# A nanobody against a Bacteroidota kinase-domain protein

How does a binder grip a surface made largely of loops and short stretches of strand, where prolines and isoleucines lie among charged side chains and backbone groups? Oily atoms need cover, while polar ones give up water at a cost unless they find a partner. This is the problem posed by our site on a phosphoribulokinase/uridine kinase domain-containing protein from Bacteroidota.

Target sequence: MEQHVKILALIGGSGSGKSTILNGLRKHFGERAAVLSLDNYYRPKSELPVDEHGETNFDLPQVINDVDLVRDIDTLRAGRPIALDTYTYNRDVMQSEKIIIAPAEWLVVEGLFAMAYPAMEERIDLLGYIDAPAEVRLQRRIERDGMERGYTEDEVRYQWRNHVRPADIAHIEPWKDKANVVVDNTDHWQAGLEALIAKMEDE

Starting nanobody: QVQLVESGGGLVQAGGSLRLSCAASGSISRIYNMGWYRQAPGKQRELVAAIDIDGIPLYADSVKGRFTLSRDNAKNTVYLQMNSLKPEDTAVYYCNVFSGKPYWGQGTQVTVSS

Here is the predicted structure of the unmutated complex.
């Protein structure tokens, strides 16, 4: 079987700053790397689980269409392009735009739950874990989600306590000790980014 | 080593047509994907259309229905027929070929005047 695309899984708890590291990877690799975000694989809201208070829980592995994710990864690994709907969520409206992703030397699969699926674990070449203290991550989320997604601080804190932190503990944090590179994105992320880039270039 | 030769760019009135071509040559065993990217001034480079080894094309929504991508595997050449051109299609168009790694053309300017 011919396999021409290397795969980096890039994970970290909500608010860890994956986008900072991802932007650094984009700057370094340019078109040598394609990016596939799990955010584009959410199942429709009507299919998502609801917690005991009636609130939709977006922070469970089952909210991701992992069958489509793995199919698209395998298509890219075979050197074939994919078409992908990109989504922006807010409380009232999901908007989408269709993009094409072409195969590249690297495929960066980024998202909270990228390692939550056995089929994904079987496919990766490297695992990068983006780390920051939980309180720092919560504060970042309060600021960002208020500005970009229209959530109140109380809504963000509810989601944090009831959805985000349980998911961190169950599905994300266990992977830190198995990561090939852990990037501390509290204050000085550049050294971690450089280490990750070096590991990818050595692969 | 793969060399890419692009042709067909130029200046055209809105509503007009252009045909881009890109021929890949050199020591290459298999071309899995061929396509075209474009980059307008001040914008990020975007994938416009791609076509796999079986000739199945994919198009960005912004060009779907107006652009047609085809490939001739015997000549290792990809063609982009651009119809109903709009000023927003103005960009440098780059040929891309994937054969174990990506290869890039030097780009050809397409300018659509209103």
């Amino acid at each position: 079987m011919e396999q021409h695309v290397k795969i980096l899984a890039l994970i970290g708890g909500s608010g860890s700053g994956k986008s900072t590291i991802l932007n650094g990877l984009r700057k370094h690799f340019g078109e040598r790397a394609a990016v596939l975000s799990l955010d584009n694989y959410y199942r429709p809201k009507s299919e998502l689980p609801v917690d005991e208070h009636g609130e939709t829980n977006f922070d469970l592995p089952q909210v991701i269409n992992d069958v489509d994710l793995v199919r698209d990864i395998d298509t890219l690994r075979a050197g074939r392009p994919i078409a992908l709907d990109t989504y922006t969520y807010n409380r009232d409206v999901m908007q989408s735009e269709k993009i094409i992703i072409a195969p590249a030397e690297w495929l960066v699969v980024e998202g909270l739950f990228a390692m939550a699926y056995p089929a994904m674990e079987e496919r990766i070449d490297l695992l990068g874990y983006i780390d920051a203290p939980a309180e720092v991550r919560l504060q970042r989320r309060i600021e960002r989600d208020g500005m970009e997604r229209g959530y109140t601080e109380d809504e963000v804190r509810y989601q944090w306590r009831n959805h985000v932190r349980p998911a961190d503990i169950a599905h994300i944090e266990p992977w830190k000790d198995k990561a090939n590179v852990v990037v501390d994105n509290t204050d000085h992320w550049q050294a971690g980014l450089e280490a990750l880039i070096a590991k990818m270039e050595d692969e | 080593q793969v060399q890419l030769v692009e042709s067909g760019g130029g200046l055209v009135q809105a509503g007009g047509s252009l045909r881009l071509s890109c021929a890949a040559s050199g020591s290459i065993s298999r071309i899995y994907n061929m396509g075209w990217y474009r980059q307008a001034p001040g914008k990020q480079r975007e994938l416009v259309a791609a076509i796999d080894i079986d000739g199945i094309p994919l198009y960005a929504d912004s060009v779907k229905g107006r652009f047609t991508l085809s490939r001739d595997n015997a000549k290792n050449t990809v063609y982009l027929q651009m119809n109903s051109l709009k000023p927003e299609d103005t960009a440098v168009y780059y040929c891309n070929v994937f054969s174990g790694k990506p290869y890039w053309g030097q780009g050809t300017q397409v300018t659509v005047s209103s």

Both chains are numbered sequentially, without an antibody numbering scheme, and every mutation is in the nanobody. All structures and binding outcomes here are predicted by computer, not measured.

At the start, the nanobody's Leu47, Ala50 and Leu58 lie against a target patch that includes Pro81 and Ile100. Its Asp52 and Asp54 form salt bridges with the target's Arg80, and its Phe98 sits by the target's Pro103.

## CDR1 and its surroundings

What happens if we change arginine 30 to lysine? The mutation is expected to help, and it is carried forward. Neither side chain in this CDR1 position touches the target steadily, so the contacts do not explain the gain.

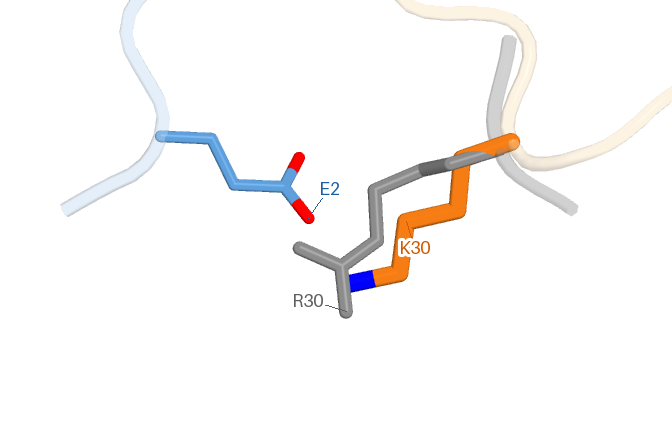
Arginine 30 to lysine, with the old side chain in gray, the new one in orange and the target's Glu2 in blue. In every panel, a dashed line is a polar contact in that particular model; the discussion ignores those that don't recur across predictions.

What about lysine 30 to isoleucine, asparagine 33 to threonine and proline 57 to alanine? Together they are expected to help, giving a new best design so far. Like the asparagine, Thr33 rests against the target's Pro81 and Pro103, but it adds a hydrogen bond to the backbone of Gly79. Positions 30 and 57 make no lasting contact. The new bond may contribute, though no mutation is isolated.

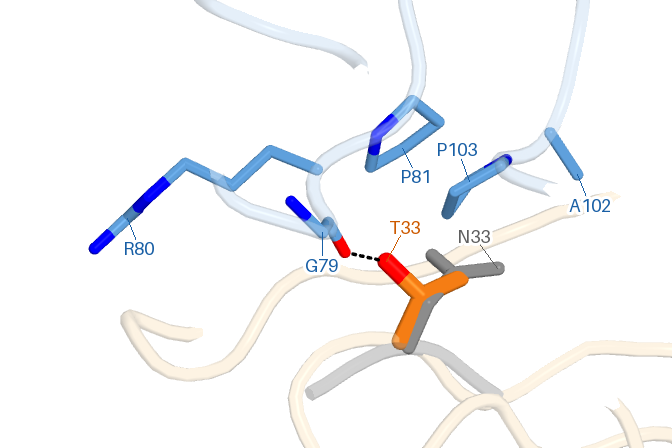
Asparagine 33 to threonine, beside target residues Gly79, Pro81 and Pro103.

## CDR1 and CDR2 around the target's Arg80 and Pro81

How does the nanobody respond to serine 29 to threonine, threonine 33 to tyrosine, alanine 50 to phenylalanine and tyrosine 59 to phenylalanine? The set is expected to hurt badly and is dropped. No reliable binding arrangement emerges, so we can reason only from the earlier contacts. Ser29 and Tyr59 offer little or none, whereas Thr33 and Ala50 both meet the target's Pro81, where aromatic rings may not fit.

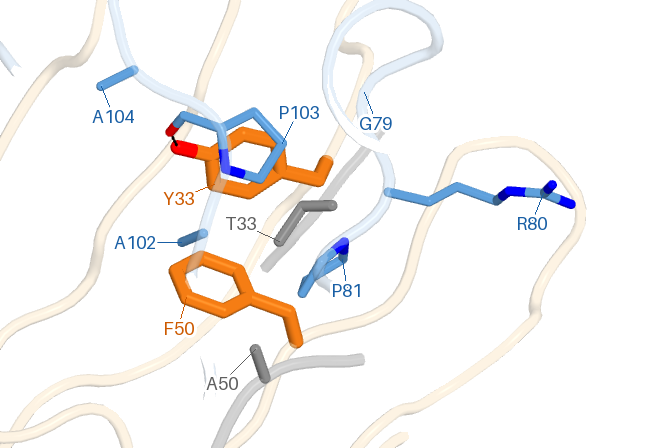
Threonine 33 to tyrosine and alanine 50 to phenylalanine, near the target's Gly79, Pro81 and Pro103.

And tyrosine 32 to lysine, threonine 33 to glutamate, isoleucine 53 to proline and aspartate 54 to arginine? We expect these to hurt severely, and the complex cannot be placed with confidence. Arg54 puts a positive charge where aspartate pairs with the target's positive Arg80. New charges also replace two residues touching the target's Gly79, and proline may strain CDR2. Any of these could be responsible.

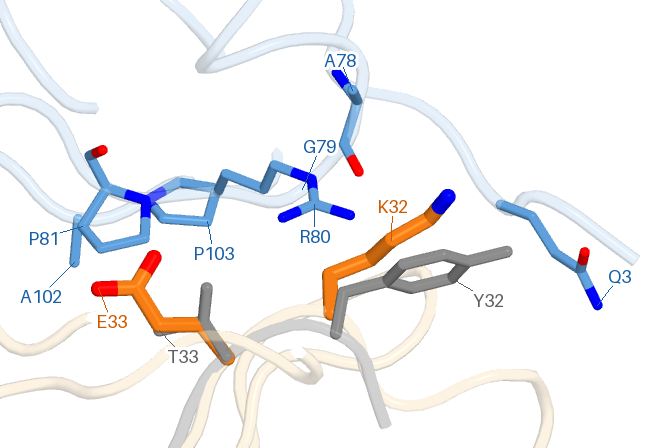
Tyrosine 32 to lysine and threonine 33 to glutamate, overlaid on the earlier pose near the target's Gly79 and Pro81.

What does alanine 50 to threonine do alone? It is expected to hurt greatly, leaving no dependable model of the complex. Alanine's methyl group sits against the target's Pro81, and threonine adds both a branch and a hydroxyl. Together with the phenylalanine design, this suggests a tight, nonpolar space.

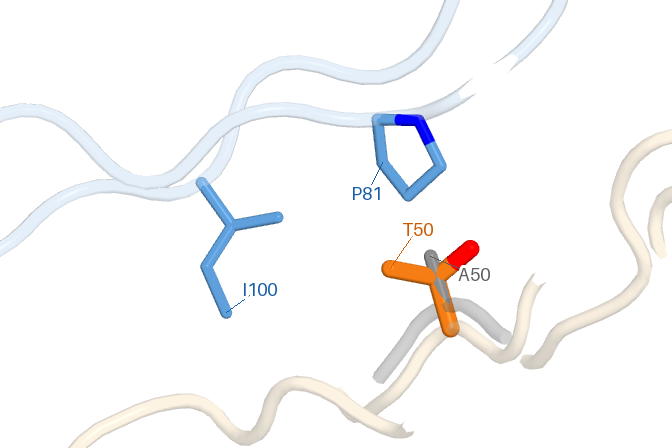
Alanine 50 to threonine, with the target's Pro81 and Ile100.

Where do threonine 33 to glutamate, aspartate 54 to arginine and leucine 58 to lysine take us? The combination is expected to hurt heavily, again with no credible arrangement. Leu58, in CDR2, covers the target's Pro81, Ile82, Ala83 and Ile100, an oily surface that probably suits lysine poorly. The other two mutations repeat earlier hazards, so the cause stays open.

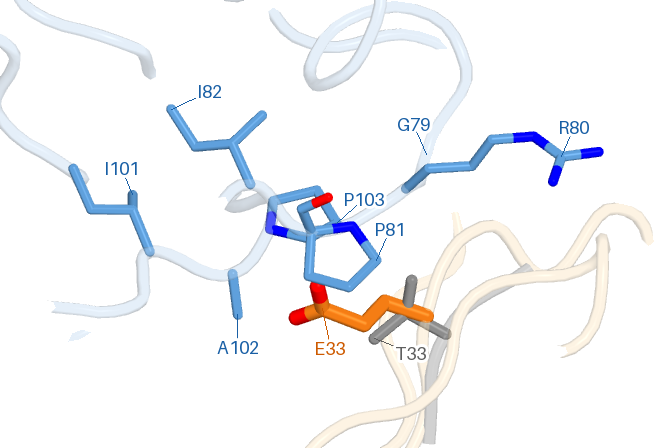
Threonine 33 to glutamate, superimposed on the earlier pose by the target's Gly79, Pro81 and Pro103.

## CDR2 and CDR3 across the site

Would tyrosine 32 to asparagine, leucine 58 to phenylalanine and glycine 100 to alanine make a difference? They are expected to hurt a great deal, and the binding geometry becomes uncertain. Phenylalanine is oily like leucine, but its rigid ring may sit badly on the patch. The design also alters the residue against the target's Gly79 and restricts a CDR3 glycine that only grazes the target's His4.

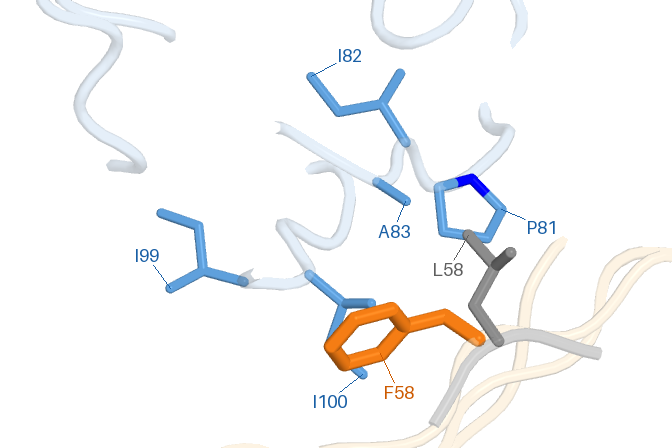
Leucine 58 to phenylalanine, laid onto the earlier pose against the target's Pro81, Ile82, Ala83 and Ile100.

How about aspartate 52 to glutamate, phenylalanine 98 to leucine and proline 102 to asparagine? This trio is expected to hurt sharply, with no trustworthy complex to inspect. Glutamate keeps the charge facing the target's Arg80 but changes its reach. In CDR3, leucine offers less surface than the ring against the target's Gly79, Pro103 and Ala104, and the proline touching its Glu105 is replaced. These effects cannot be separated.

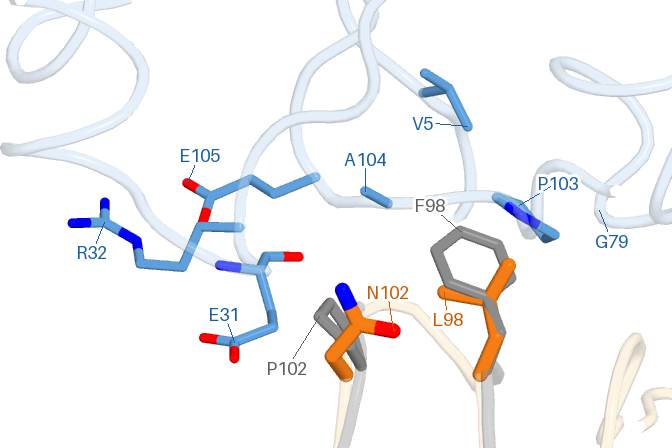
Phenylalanine 98 to leucine and proline 102 to asparagine, overlaid on the earlier pose near the target's Pro103, Ala104 and Glu105.

What if the only mutation is aspartate 52 to isoleucine? It is expected to hurt greatly, and no convincing arrangement remains. Asp52 both leans on the target's Arg80 and pairs with its charge. Isoleucine cannot form that salt bridge, which probably explains much of the loss.

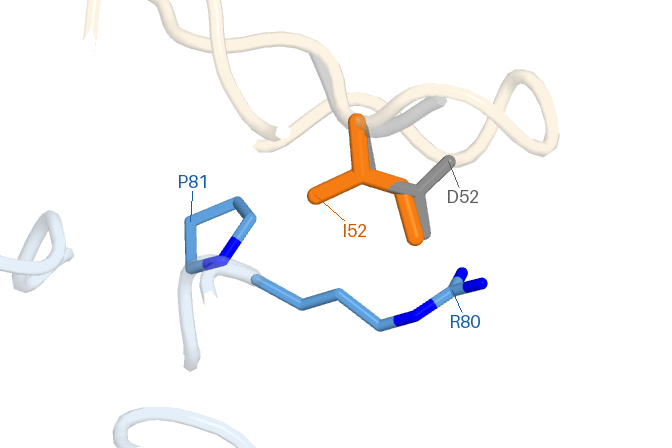
Aspartate 52 to isoleucine, placed on the earlier pose beside the target's Arg80 and Pro81.

What follows from aspartate 52 to glutamate, leucine 58 to lysine, glycine 100 to arginine and proline 102 to aspartate? Again the mutations are expected to hurt severely, and the pose is unresolved. Besides disturbing the salt bridge and the oily patch, they enlarge a CDR3 glycine and put an acid where proline meets the target's acidic Glu105, possibly causing repulsion. The best design so far stands.

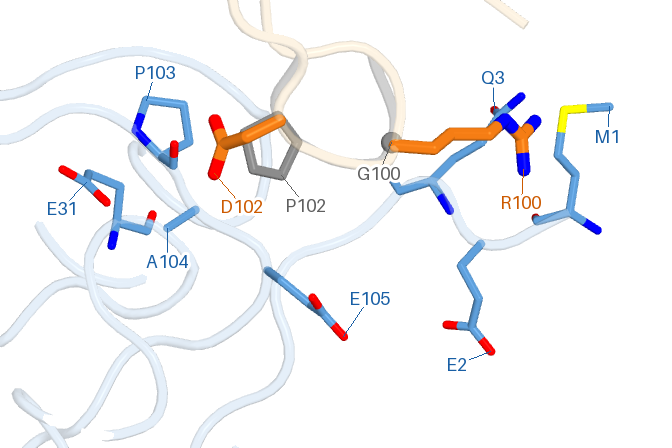
Glycine 100 to arginine and proline 102 to aspartate, superimposed on the earlier pose near the target's Gln3, Glu31 and Glu105.

## The loops facing the target's Gly79, Pro103 and Gln3

What should we make of serine 29 to glycine, tyrosine 32 to threonine, threonine 33 to serine and proline 102 to asparagine? This set is expected to help, and it becomes the best design so far. Thr32 keeps contact with the target's Gly79 and takes over the hydrogen bond to its backbone, while Ser33 touches only the target's Pro103. Asn102 trades contact with the target's Glu105 for a hydrogen bond to the Pro103 backbone. Position 29 stays clear.

Short polar side chains seem to suit these backbone groups, though the credit is shared. Notice that Asn102 also appears in a much poorer design: a group's outcome does not judge each member.

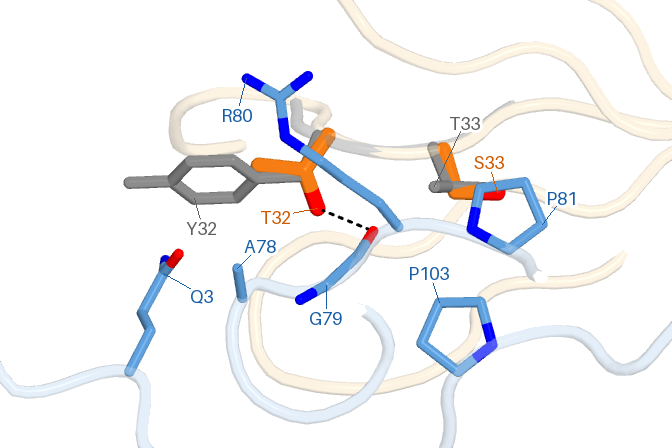
Tyrosine 32 to threonine and threonine 33 to serine, with the target's Gly79, Pro81 and Pro103.

Does asparagine 102 to leucine matter? It is expected to make little difference, so asparagine stays. Leucine gives up the bond to the target's Pro103, but touches Ala104 and forms a backbone hydrogen bond with Glu105. The nanobody's Tyr37 gains contact with the target's Glu31, and its Phe98 replaces Lys101 against Glu105. Gains and losses apparently balance.

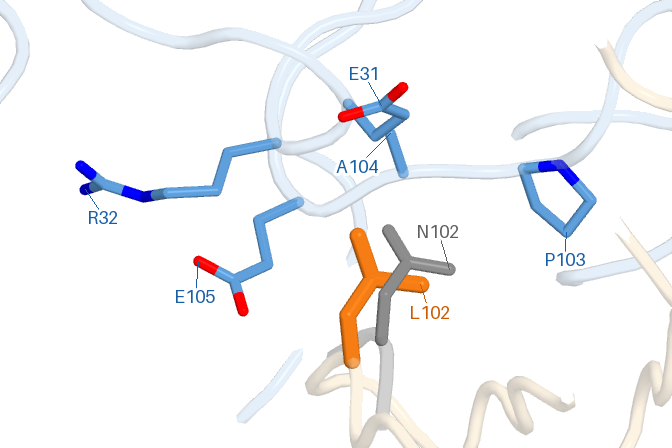
Asparagine 102 to leucine, near the target's Pro103, Ala104 and Glu105.

And serine 99 to glycine, in CDR3? We expect it neither to help nor to hurt, and it is not kept. Serine's hydrogen bond to the target's Gln3 dwindles to a faint touch. Perhaps water serves Gln3 about as well.

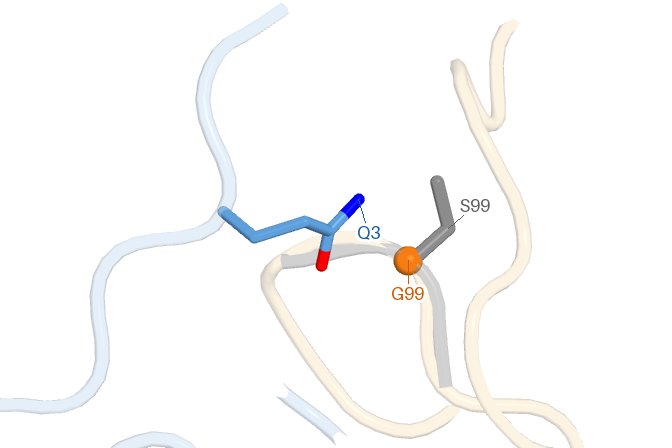
Serine 99 to glycine, beside the target's Gln3.

Is serine 99 to aspartate any different? Expected binding is again essentially unchanged, and serine remains. Aspartate has no sustained target contact, further suggesting that the bond to the target's Gln3 is dispensable.

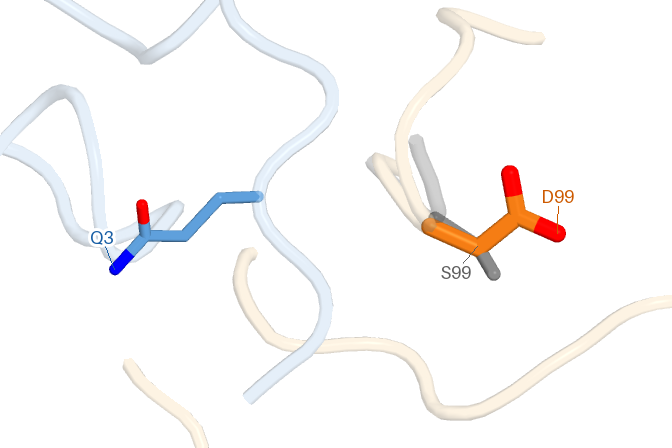
Serine 99 to aspartate, with the target's Gln3.

What comes of aspartate 54 to histidine, leucine 58 to methionine, serine 99 to asparagine and glycine 100 to leucine? They are expected to hurt badly, yielding no reliable complex. Position 99 has been tolerant, so suspicion falls on losing an acid at the target's Arg80, reshaping the side chain on the oily patch, or enlarging a glycine that brushes the target's Gln3 and Glu105.

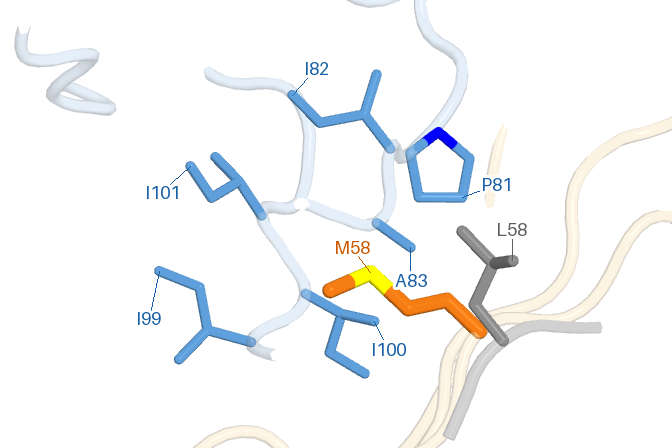
Leucine 58 to methionine, overlaid on the earlier pose by the target's Pro81, Ile82, Ala83 and Ile100.

## The whole interface

The best design overall carries Gly29, Ile30, Thr32, Ser33, Ala57 and Asn102. Its modelled interface is confident, and it is predicted to bind far better than the starting nanobody.

Final nanobody: QVQLVESGGGLVQAGGSLRLSCAASGSIGIITSMGWYRQAPGKQRELVAAIDIDGIALYADSVKGRFTLSRDNAKNTVYLQMNSLKPEDTAVYYCNVFSGKNYWGQGTQVTVSS

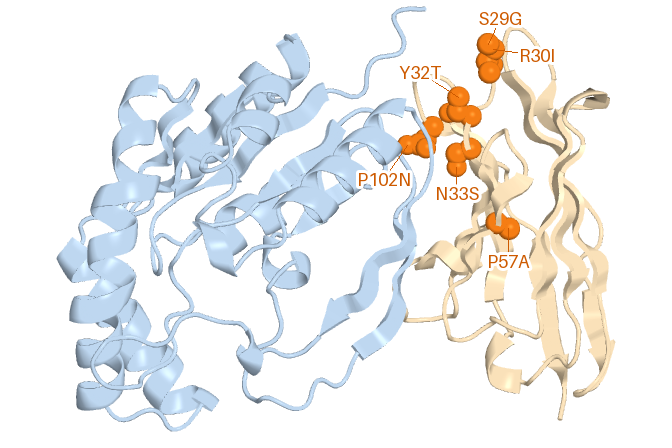
The final complex, with the target pale blue, the nanobody pale orange and side chains that differ from the start as orange spheres.

So what does this target want? The predictions most clearly favor the nanobody's Ala50 against the target's Pro81 and its Asp52 against Arg80, since a single mutation at either is very costly. They also favor keeping the acidic Asp54, the hydrophobic Leu58 and Phe98, and the small Gly100, though these are changed only in groups. Framework residues Leu47 and Trp104 touch the target but go untested.

Short, uncharged polar residues are favored at nanobody positions 32 and 33, with one hydrogen-bonding to the target's Gly79 backbone. Position 102 accepts asparagine or leucine, and position 99 serine, glycine or aspartate. The predictions argue against added bulk facing the target's Pro81, charge on its oily patch, and the removal or reversal of the negative charges that meet Arg80.